The target was the transcription antitermination protein NusB from Pseudomonadota.

Target sequence: MITPIRGRVRARRCAVQALYQWQLAGHDPRDIIKEFVAERELVNVDMDYFSTLTREIPAHVHELQSDLQDALDRPFQELDPIERGILLIGAYELRYSPEIPWRVVINEAIELTKMFGAEQAHKYVNGVLDKVVGTSRSAEMRALSRG

Starting nanobody, numbered sequentially rather than by an antibody scheme: QVQLVESGGGLVQAGGSLRLSCAASGNTRGYHIVGWYRQTPGSQRELVATIDRFLGPLAGNTNYVDSVKGRFTISGDNAKNTVYLQMSSLKPEDTAVYYCNLRRPAVGGGPGYSYWGQGTQVTVSS

Predicted starting complex, target first:
Amino acid sequence: MITPIRGRVRARRCAVQALYQWQLAGHDPRDIIKEFVAERELVNVDMDYFSTLTREIPAHVHELQSDLQDALDRPFQELDPIERGILLIGAYELRYSPEIPWRVVINEAIELTKMFGAEQAHKYVNGVLDKVVGTSRSAEMRALSRG
Amino acid sequence: QVQLVESGGGLVQAGGSLRLSCAASGNTRGYHIVGWYRQTPGSQRELVATIDRFLGPLAGNTNYVDSVKGRFTISGDNAKNTVYLQMSSLKPEDTAVYYCNLRRPAVGGGPGYSYWGQGTQVTVSS
Repeated sequence: MITPIRGRVRARRCAVQALYQWQLAGHDPRDIIKEFVAERELVNVDMDYFSTLTREIPAHVHELQSDLQDALDRPFQELDPIERGILLIGAYELRYSPEIPWRVVINEAIELTKMFGAEQAHKYVNGVLDKVVGTSRSAEMRALSRG
Repeated sequence: QVQLVESGGGLVQAGGSLRLSCAASGNTRGYHIVGWYRQTPGSQRELVATIDRFLGPLAGNTNYVDSVKGRFTISGDNAKNTVYLQMSSLKPEDTAVYYCNLRRPAVGGGPGYSYWGQGTQVTVSS
């Protein structure tokens, strides 16, 4: 049996590709999920988490974009779609998954970026999400600074 | 690193068919656009067809240059890490060296990183 942590890591990988398709084609997330199940190898994937990310991130995209915008050095629409999707996953987890420590959210986003993004893009993703943590997880950040 | 090996080229009569294969080895996860290009002596390589491995067929994951639409089909087998170009109704003007290209975008919108295969000759006799 795969651990819940490993199943979620694989779910995030699938979500990067699903969000890429959503951004480029604008398909209904439920149809994208159906296509992934029918056409892709989903070995040991936390399917509930994959579905959650793929449905909820588009439903909250304006809110997540707002969370990210002040940390960006360019308009949200000018970001590469792969890095944009990874940043949306990170922003979503920072806002809606308080049970995941902020350092884990950032580490997972960096790993996704190394896997799917352009050379050196993980440095940009790290910088952006580090700034977002300062507003979304400020209580958690202050506790570490005083510890 | 990534290595690309093309195969399936050869000599064929006009109206005939060939299937080209591009087998990739190494870590290809960040390289999502696969293209077939062709080149004749004295000319620049021209795009023939692309497939985006991150898109499903519902998203329109393939593109073709107008001169090959309806005659060539690009497809993939992700389990084998292989991309195919099925060529039908071949014409003498399709004669060229065919190259496989695997591309990864660069931060900041540049051309990105890519790997090229060694090429496979396709010769269409009249």

Every structure and every effect described here came from computational prediction, not from measurement.

The first mutant made two edits in the binder's CDR2 loop, Phe54Tyr and Pro57Tyr. Phe54 had rested against NusB's Gln17, Tyr20, Ile82 and Phe116, with a backbone hydrogen bond to Arg40, while Pro57 had only grazed NusB's Glu35. The result was a predicted loss, so the starting design remained the parent, the best design so far. The mutant could not be placed reliably on the target, and neither edit could be blamed alone.

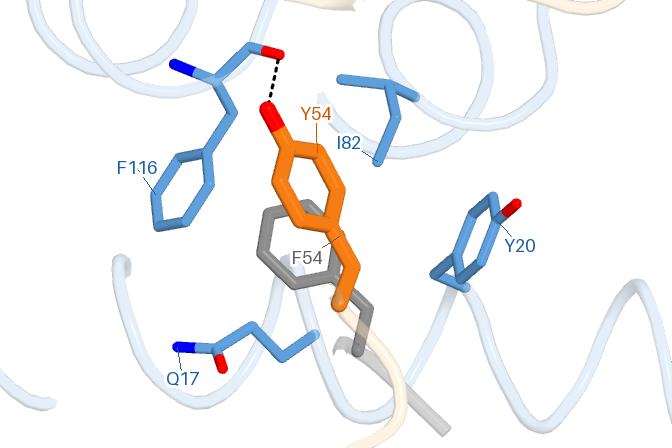
Phe54Tyr beside NusB's Gln17, Tyr20, Ile82 and Phe116, with the old side chain gray, the new one orange and target residues blue. In every panel, a dashed line is a polar contact in that particular model; some don't hold up in repeat predictions, and the text doesn't count them.

Next came Leu55Val and Gly56Lys in CDR2, with Tyr113Leu in CDR3. Leu55 had contacted the target's Tyr20, Gln21 and Leu24, the Gly56 backbone had hydrogen-bonded to that same Gln21, and Tyr113 had leaned on NusB's Glu119. A predicted loss followed, with no dependable binding geometry. Shrinking two contacting side chains may have cost packing, although the lysine could also have been responsible.

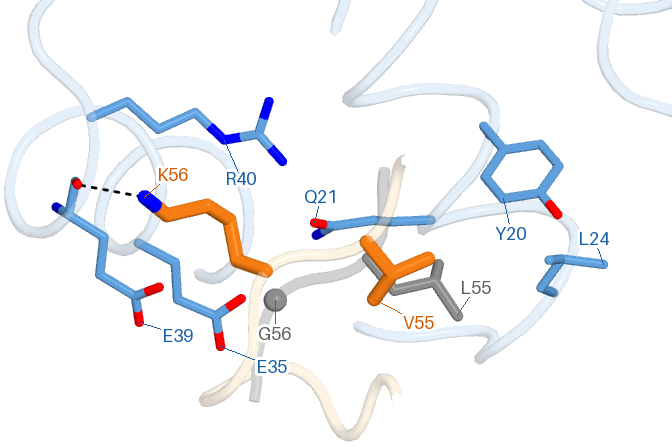
Gly56Lys and Leu55Val with NusB's Tyr20, Gln21, Leu24, Glu35, Glu39 and Arg40.

Pro57Leu in CDR2 and Gly108Arg in CDR3 altered residues that had merely brushed the target's Glu35 and Arg74, respectively. The prediction was essentially unchanged, and the parent was kept. The binder shifted and Arg108 met NusB's Glu78, but the backbone hydrogen bonds to the target's Arg40 and Gln21 disappeared. The contacts gained and lost probably offset one another.

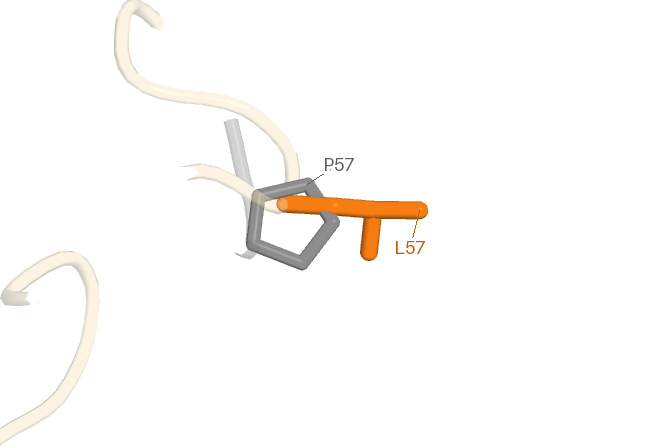
Pro57Leu, with the parent laid onto the mutant's pose.

Arg29Tyr, Asp52Trp and Val107Tyr put an aromatic ring into each CDR. Arg29 had touched NusB's Met115, Asp52 had packed against and hydrogen-bonded to its Tyr20, and Val107 had touched its Ala121. Together they gave a predicted loss. No trustworthy complex emerged, leaving added bulk and removal of the aspartate's hydrogen bond as possible causes.

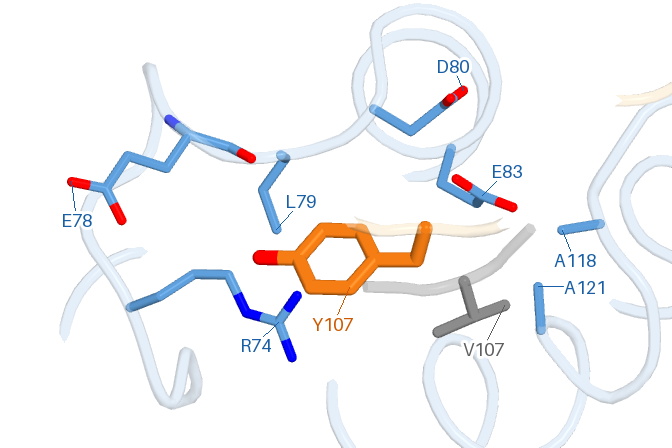
Val107Tyr, laid onto the parent's pose, near NusB's Glu78, Asp80, Glu83 and Ala121.

Gly56Asp changed only the CDR2 glycine whose backbone had bonded to the target's Gln21. This edit brought a predicted loss and left the binder's placement uncertain. A carboxylate here would have lain near NusB's Glu35 and Glu39, so charge repulsion was a plausible reason.

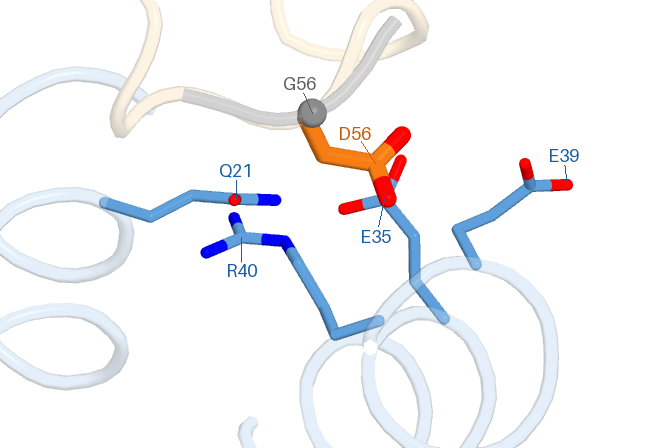
Gly56Asp, laid onto the parent's pose, with NusB's Gln21, Glu35, Glu39 and Arg40.

Phe54Val was paired with Gly108Glu. The CDR2 phenylalanine had lain among NusB's Gln17, Tyr20, Ile82 and Phe116, whereas the CDR3 glycine had scarcely reached its Arg74. The pair registered a predicted loss, without a settled pose. Valine was probably too short to cover the ring's largely hydrophobic patch, though its effect was not separated from the glutamate's.

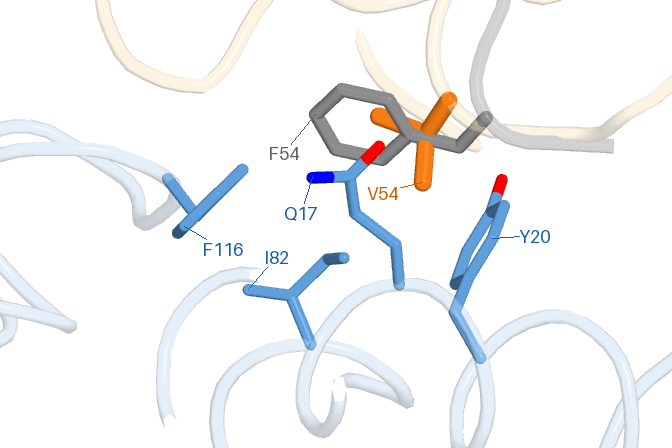
Phe54Val with NusB's Gln17, Tyr20, Ile82 and Phe116.

Pro105Lys replaced a CDR3 proline that had made only glancing contact with the target's Asp80 and Ala118. It produced a predicted gain and became the parent. Lys105 lay against NusB's Glu78 and Asp80 and made a backbone hydrogen bond to Asp80. The binder shifted, bringing its His32 to the target's Asp80 and Ile82 while giving up some CDR2 backbone bonds. Lysine offers a positive charge and the backbone NH that proline lacks, and either may have suited this acidic patch despite NusB's nearby Arg84.

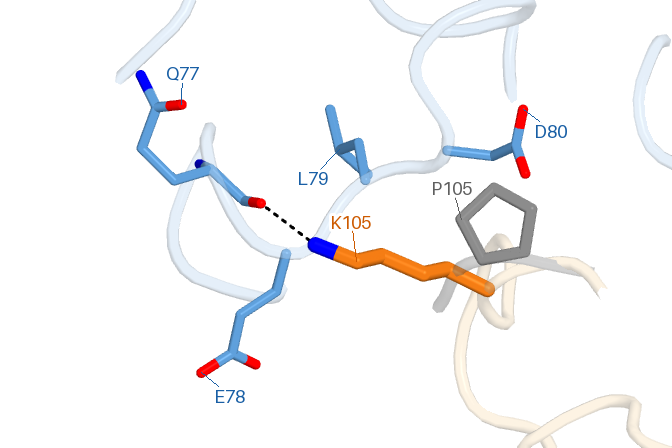
Pro105Lys near NusB's Gln77, Glu78, Leu79 and Asp80, with the parent laid onto the mutant's pose.

The following mutant combined Asn27Lys in CDR1 with Gly56Thr in CDR2. In the parent, Asn27 had skimmed NusB's Glu119, and Gly56 its Arg40. The outcome was a predicted gain, and both edits were carried forward. As the pose shifted, Thr56 hydrogen-bonded to the target's Gln21 and Glu35 and packed against Glu35 and Phe36, and the binder's Phe54 regained its backbone bond to NusB's Arg40. Lys27 found no lasting partner, so threonine's compact hydroxyl and methyl offered the likelier explanation, although neither edit was tried alone.

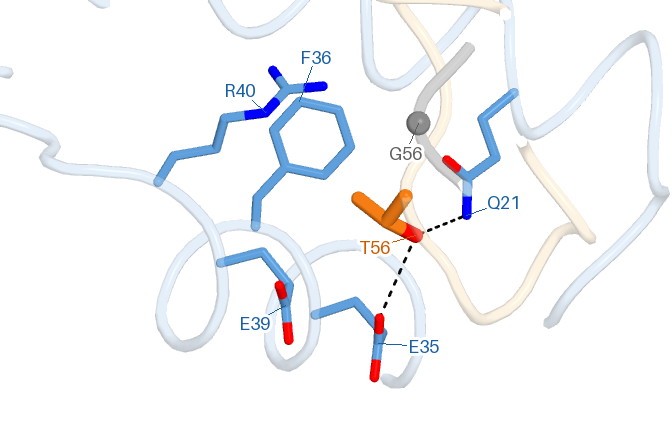
Gly56Thr among NusB's Gln21, Glu35, Phe36, Glu39 and Arg40.

Thr56Phe then exchanged that threonine, with its contacts to NusB's Gln21, Glu35 and Phe36, while Gly110Lys changed a CDR3 residue with no regular target contact. The predicted loss was large. Phe56 hardly reached the target's Arg40, Lys110 only grazed its Glu78, and neighboring CDR2 backbone bonds to NusB were lost. The ring probably could not fit where threonine had sat, and it had no hydroxyl to offer, though a contribution from the lysine was not excluded.

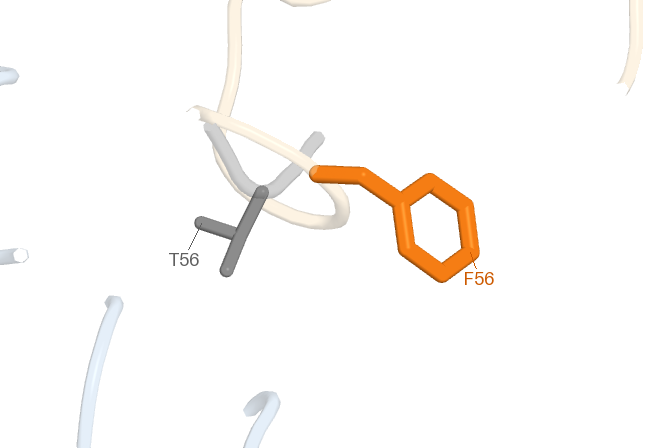
Thr56Phe, with the parent superimposed on the mutant's pose.

Phe54Leu and Leu58Arg both lay in CDR2. Phe54 had covered the target's Gln17, Tyr20, Ile82 and Phe116, and Leu58 had rested on its His27, Asp31 and Glu35. This mutant showed a predicted loss. Leu54 kept NusB's Gln17 and Tyr20 but no longer reached Ile82 or Phe116, while Arg58 formed a hydrogen bond with the target's His27 and a salt bridge with Glu35. The new polar contacts apparently did not repay the lost packing.

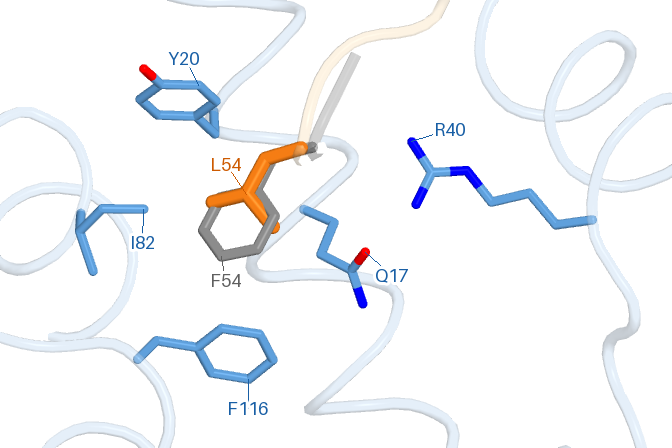
Phe54Leu beside NusB's Gln17, Tyr20, Arg40, Ile82 and Phe116.

Phe54Tyr, Leu58Met and Gly110Lys were tried together, again replacing the ring beside NusB's Tyr20 and Phe116, the leucine beside its His27, and the unengaged CDR3 glycine. A predicted gain made this mutant the parent. Tyr54 retained packing with the target's Tyr20, Ile82 and Phe116 and added a hydrogen bond to the Phe116 backbone. Met58 kept leucine's partners and also reached NusB's Ile32, the binder's Arg104 gained contacts with NusB's Phe116 and Gly117, and Lys110 stayed unengaged. Extending contacts while preserving the hydrophobic ones probably helped, but the credit could not be divided.

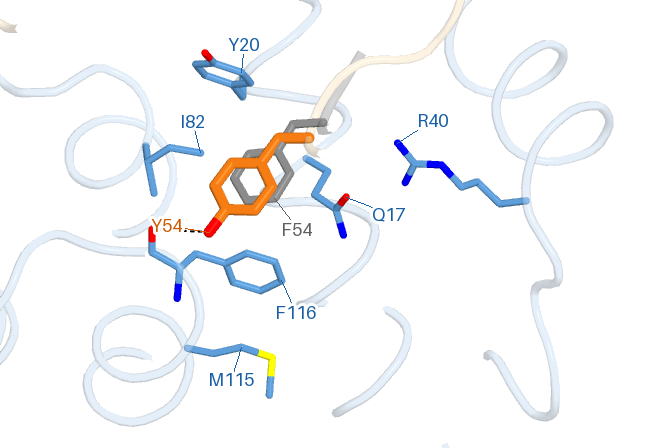
Phe54Tyr with NusB's Gln17, Tyr20, Arg40, Ile82, Met115 and Phe116.

Leu55Val, now on its own, shortened the CDR2 side chain that had nestled against the target's Tyr20, Gln21 and Leu24. It caused a large predicted loss, and the complex could no longer be modelled with confidence. Valine is also hydrophobic but branches closer to the backbone, so leucine's reach and shape seemed to matter.

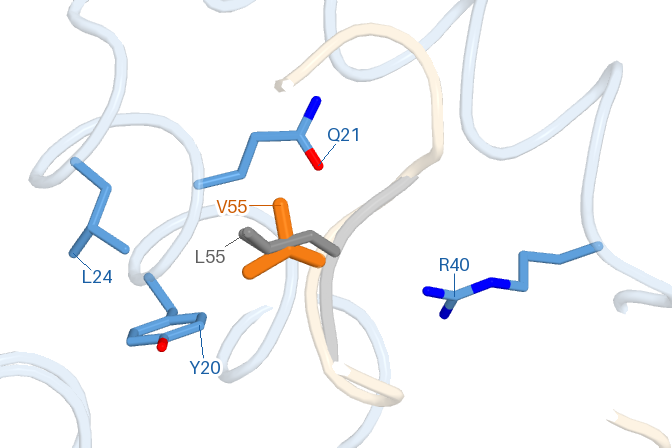
Leu55Val, laid onto the parent's pose, with NusB's Tyr20, Gln21, Leu24 and Arg40.

In CDR3, Arg104Lys swapped one positive residue for another. The arginine had formed salt bridges with NusB's Asp80 and Glu83, bonded to its Phe116 backbone and lain against Gly117 and Ala118. A large predicted loss resulted. Lys104 touched the target's Ala118 and bonded to the Gly117 backbone, but made neither salt bridge. Arginine's broad guanidinium group can engage several partners at once, which lysine's single amine apparently could not do here.

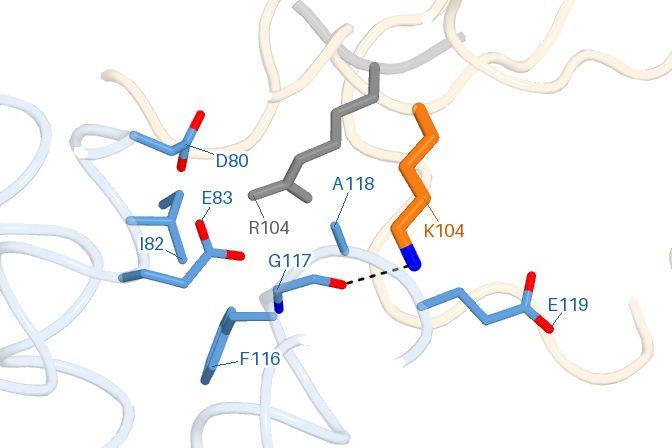
Arg104Lys with NusB's Asp80, Glu83, Phe116, Gly117 and Ala118.

Thr56Gln changed the CDR2 residue that had hydrogen-bonded to the target's Gln21 and fitted against Glu35, Phe36 and Glu39. The mutant suffered a large predicted loss, and its position on NusB was unresolved. Since glutamine can also form hydrogen bonds, the site probably required compactness as well as polarity.

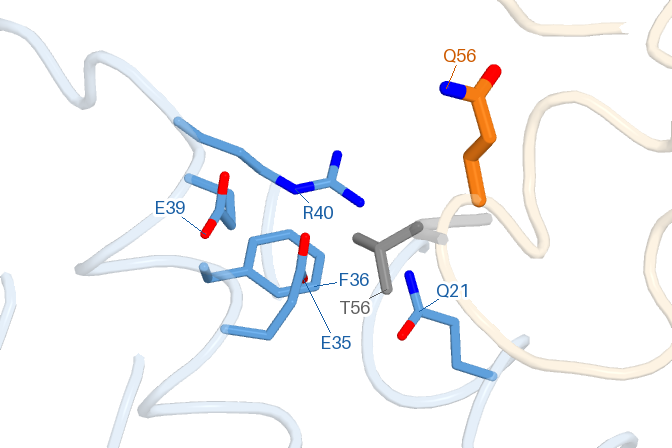
Thr56Gln among NusB's Gln21, Glu35, Phe36, Glu39 and Arg40.

Leu55Phe enlarged the CDR2 residue that had met NusB's Tyr20, Gln21 and Leu24 and bonded through its backbone to Arg40. Here the prediction was a large loss, with no reliable pose to inspect. Taken with the valine result, this suggested a site matched to leucine's shape, where hydrophobicity alone was insufficient.

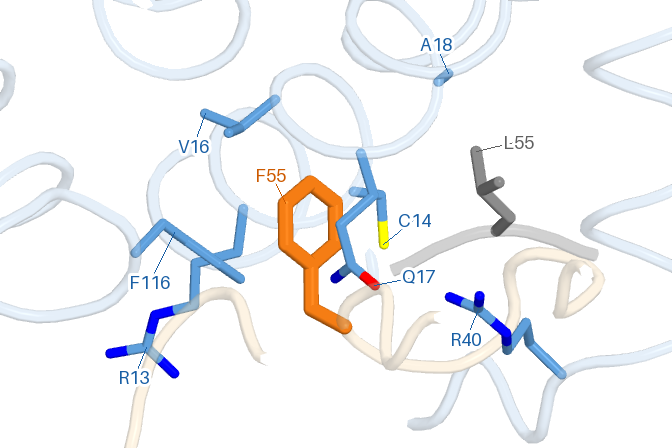
Leu55Phe, laid onto the parent's pose, near NusB's Arg13, Val16, Gln17, Arg40 and Phe116.

Tyr54Lys, Pro57Val and Ala59Pro all fell within CDR2. Tyr54 had contacted the target's Tyr20, Ile82 and Phe116, Pro57 its Glu39, and Ala59 its Gln21. The combination led to a large predicted loss and no credible docking arrangement. Burying a charge in place of the ring could have been costly, as could reshaping the loop by moving a proline.

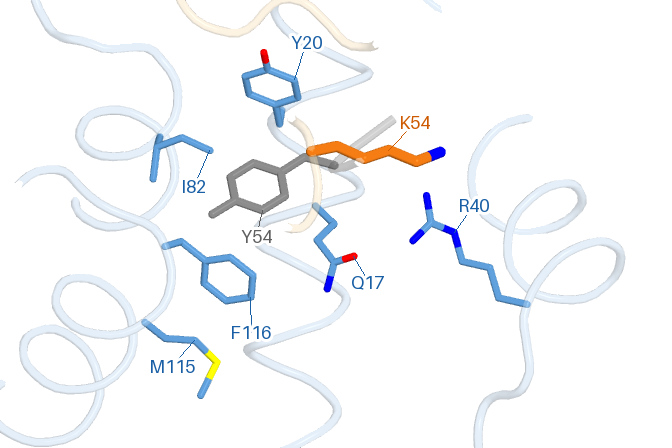
Tyr54Lys beside NusB's Gln17, Tyr20, Arg40, Ile82, Met115 and Phe116.

His32Ile in CDR1 accompanied Tyr54Phe in CDR2. His32 had only lightly touched NusB's Tyr20, while Tyr54 had both packed against its Phe116 and bonded to that residue's backbone. The pair gave a large predicted loss, and the binder had no well-defined placement. Removing the hydroxyl may have contributed, but phenylalanine had served in earlier parents, so the histidine may have mattered in a way its contacts did not explain.

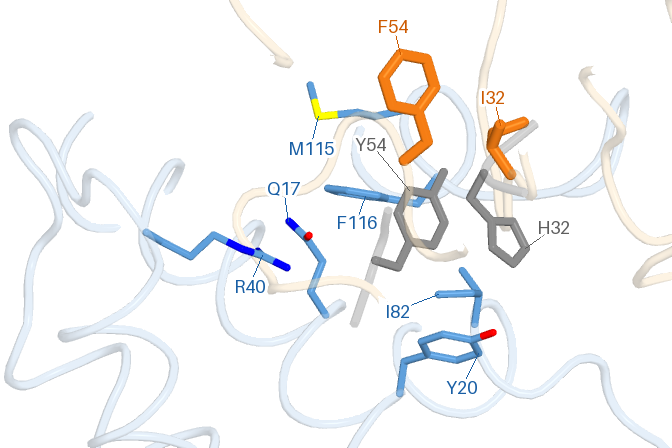
Tyr54Phe and His32Ile, laid onto the parent's pose, near NusB's Tyr20, Ile82, Met115 and Phe116.

The best design overall therefore carried Asn27Lys, Phe54Tyr, Gly56Thr, Leu58Met, Pro105Lys and Gly110Lys. It represented a large predicted gain over the start, and its interface was modelled with moderate confidence.

Final sequence: QVQLVESGGGLVQAGGSLRLSCAASGKTRGYHIVGWYRQTPGSQRELVATIDRYLTPMAGNTNYVDSVKGRFTISGDNAKNTVYLQMSSLKPEDTAVYYCNLRRKAVGGKPGYSYWGQGTQVTVSS

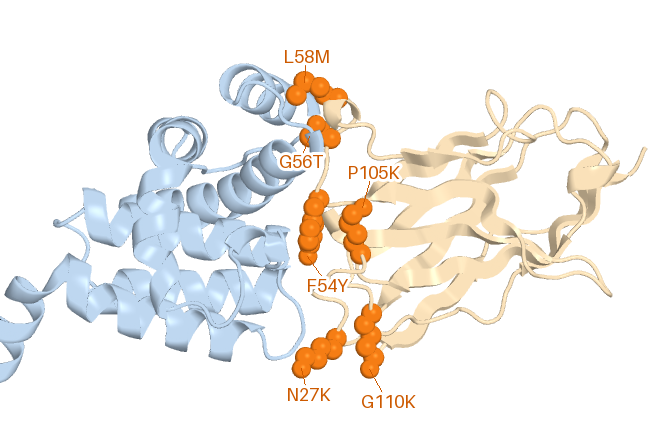
The final complex, with NusB pale blue, the binder pale orange and the side chains that differ from the start as orange spheres.

The predictions favored an interface carried by CDR2 and by Arg104 in CDR3. Binder position 54 did best with an aromatic ring against NusB's Tyr20, Ile82 and Phe116, with tyrosine adding a bond to the target backbone. Position 55 preferred leucine, and position 56 a compact, polar threonine beside NusB's Gln21 and Glu35. Methionine at 58 suited the surface around the target's His27 and Ile32, though it was never tested alone. In CDR3, the predictions favored arginine at 104 to bridge NusB's Asp80 and Glu83, and lysine over proline at 105, although that lysine was not among the final contacts. They disfavored valine or phenylalanine at 55, acidic or larger residues at 56, and lysine at 104, and every mutant lacking a ring at 54 gave a predicted loss.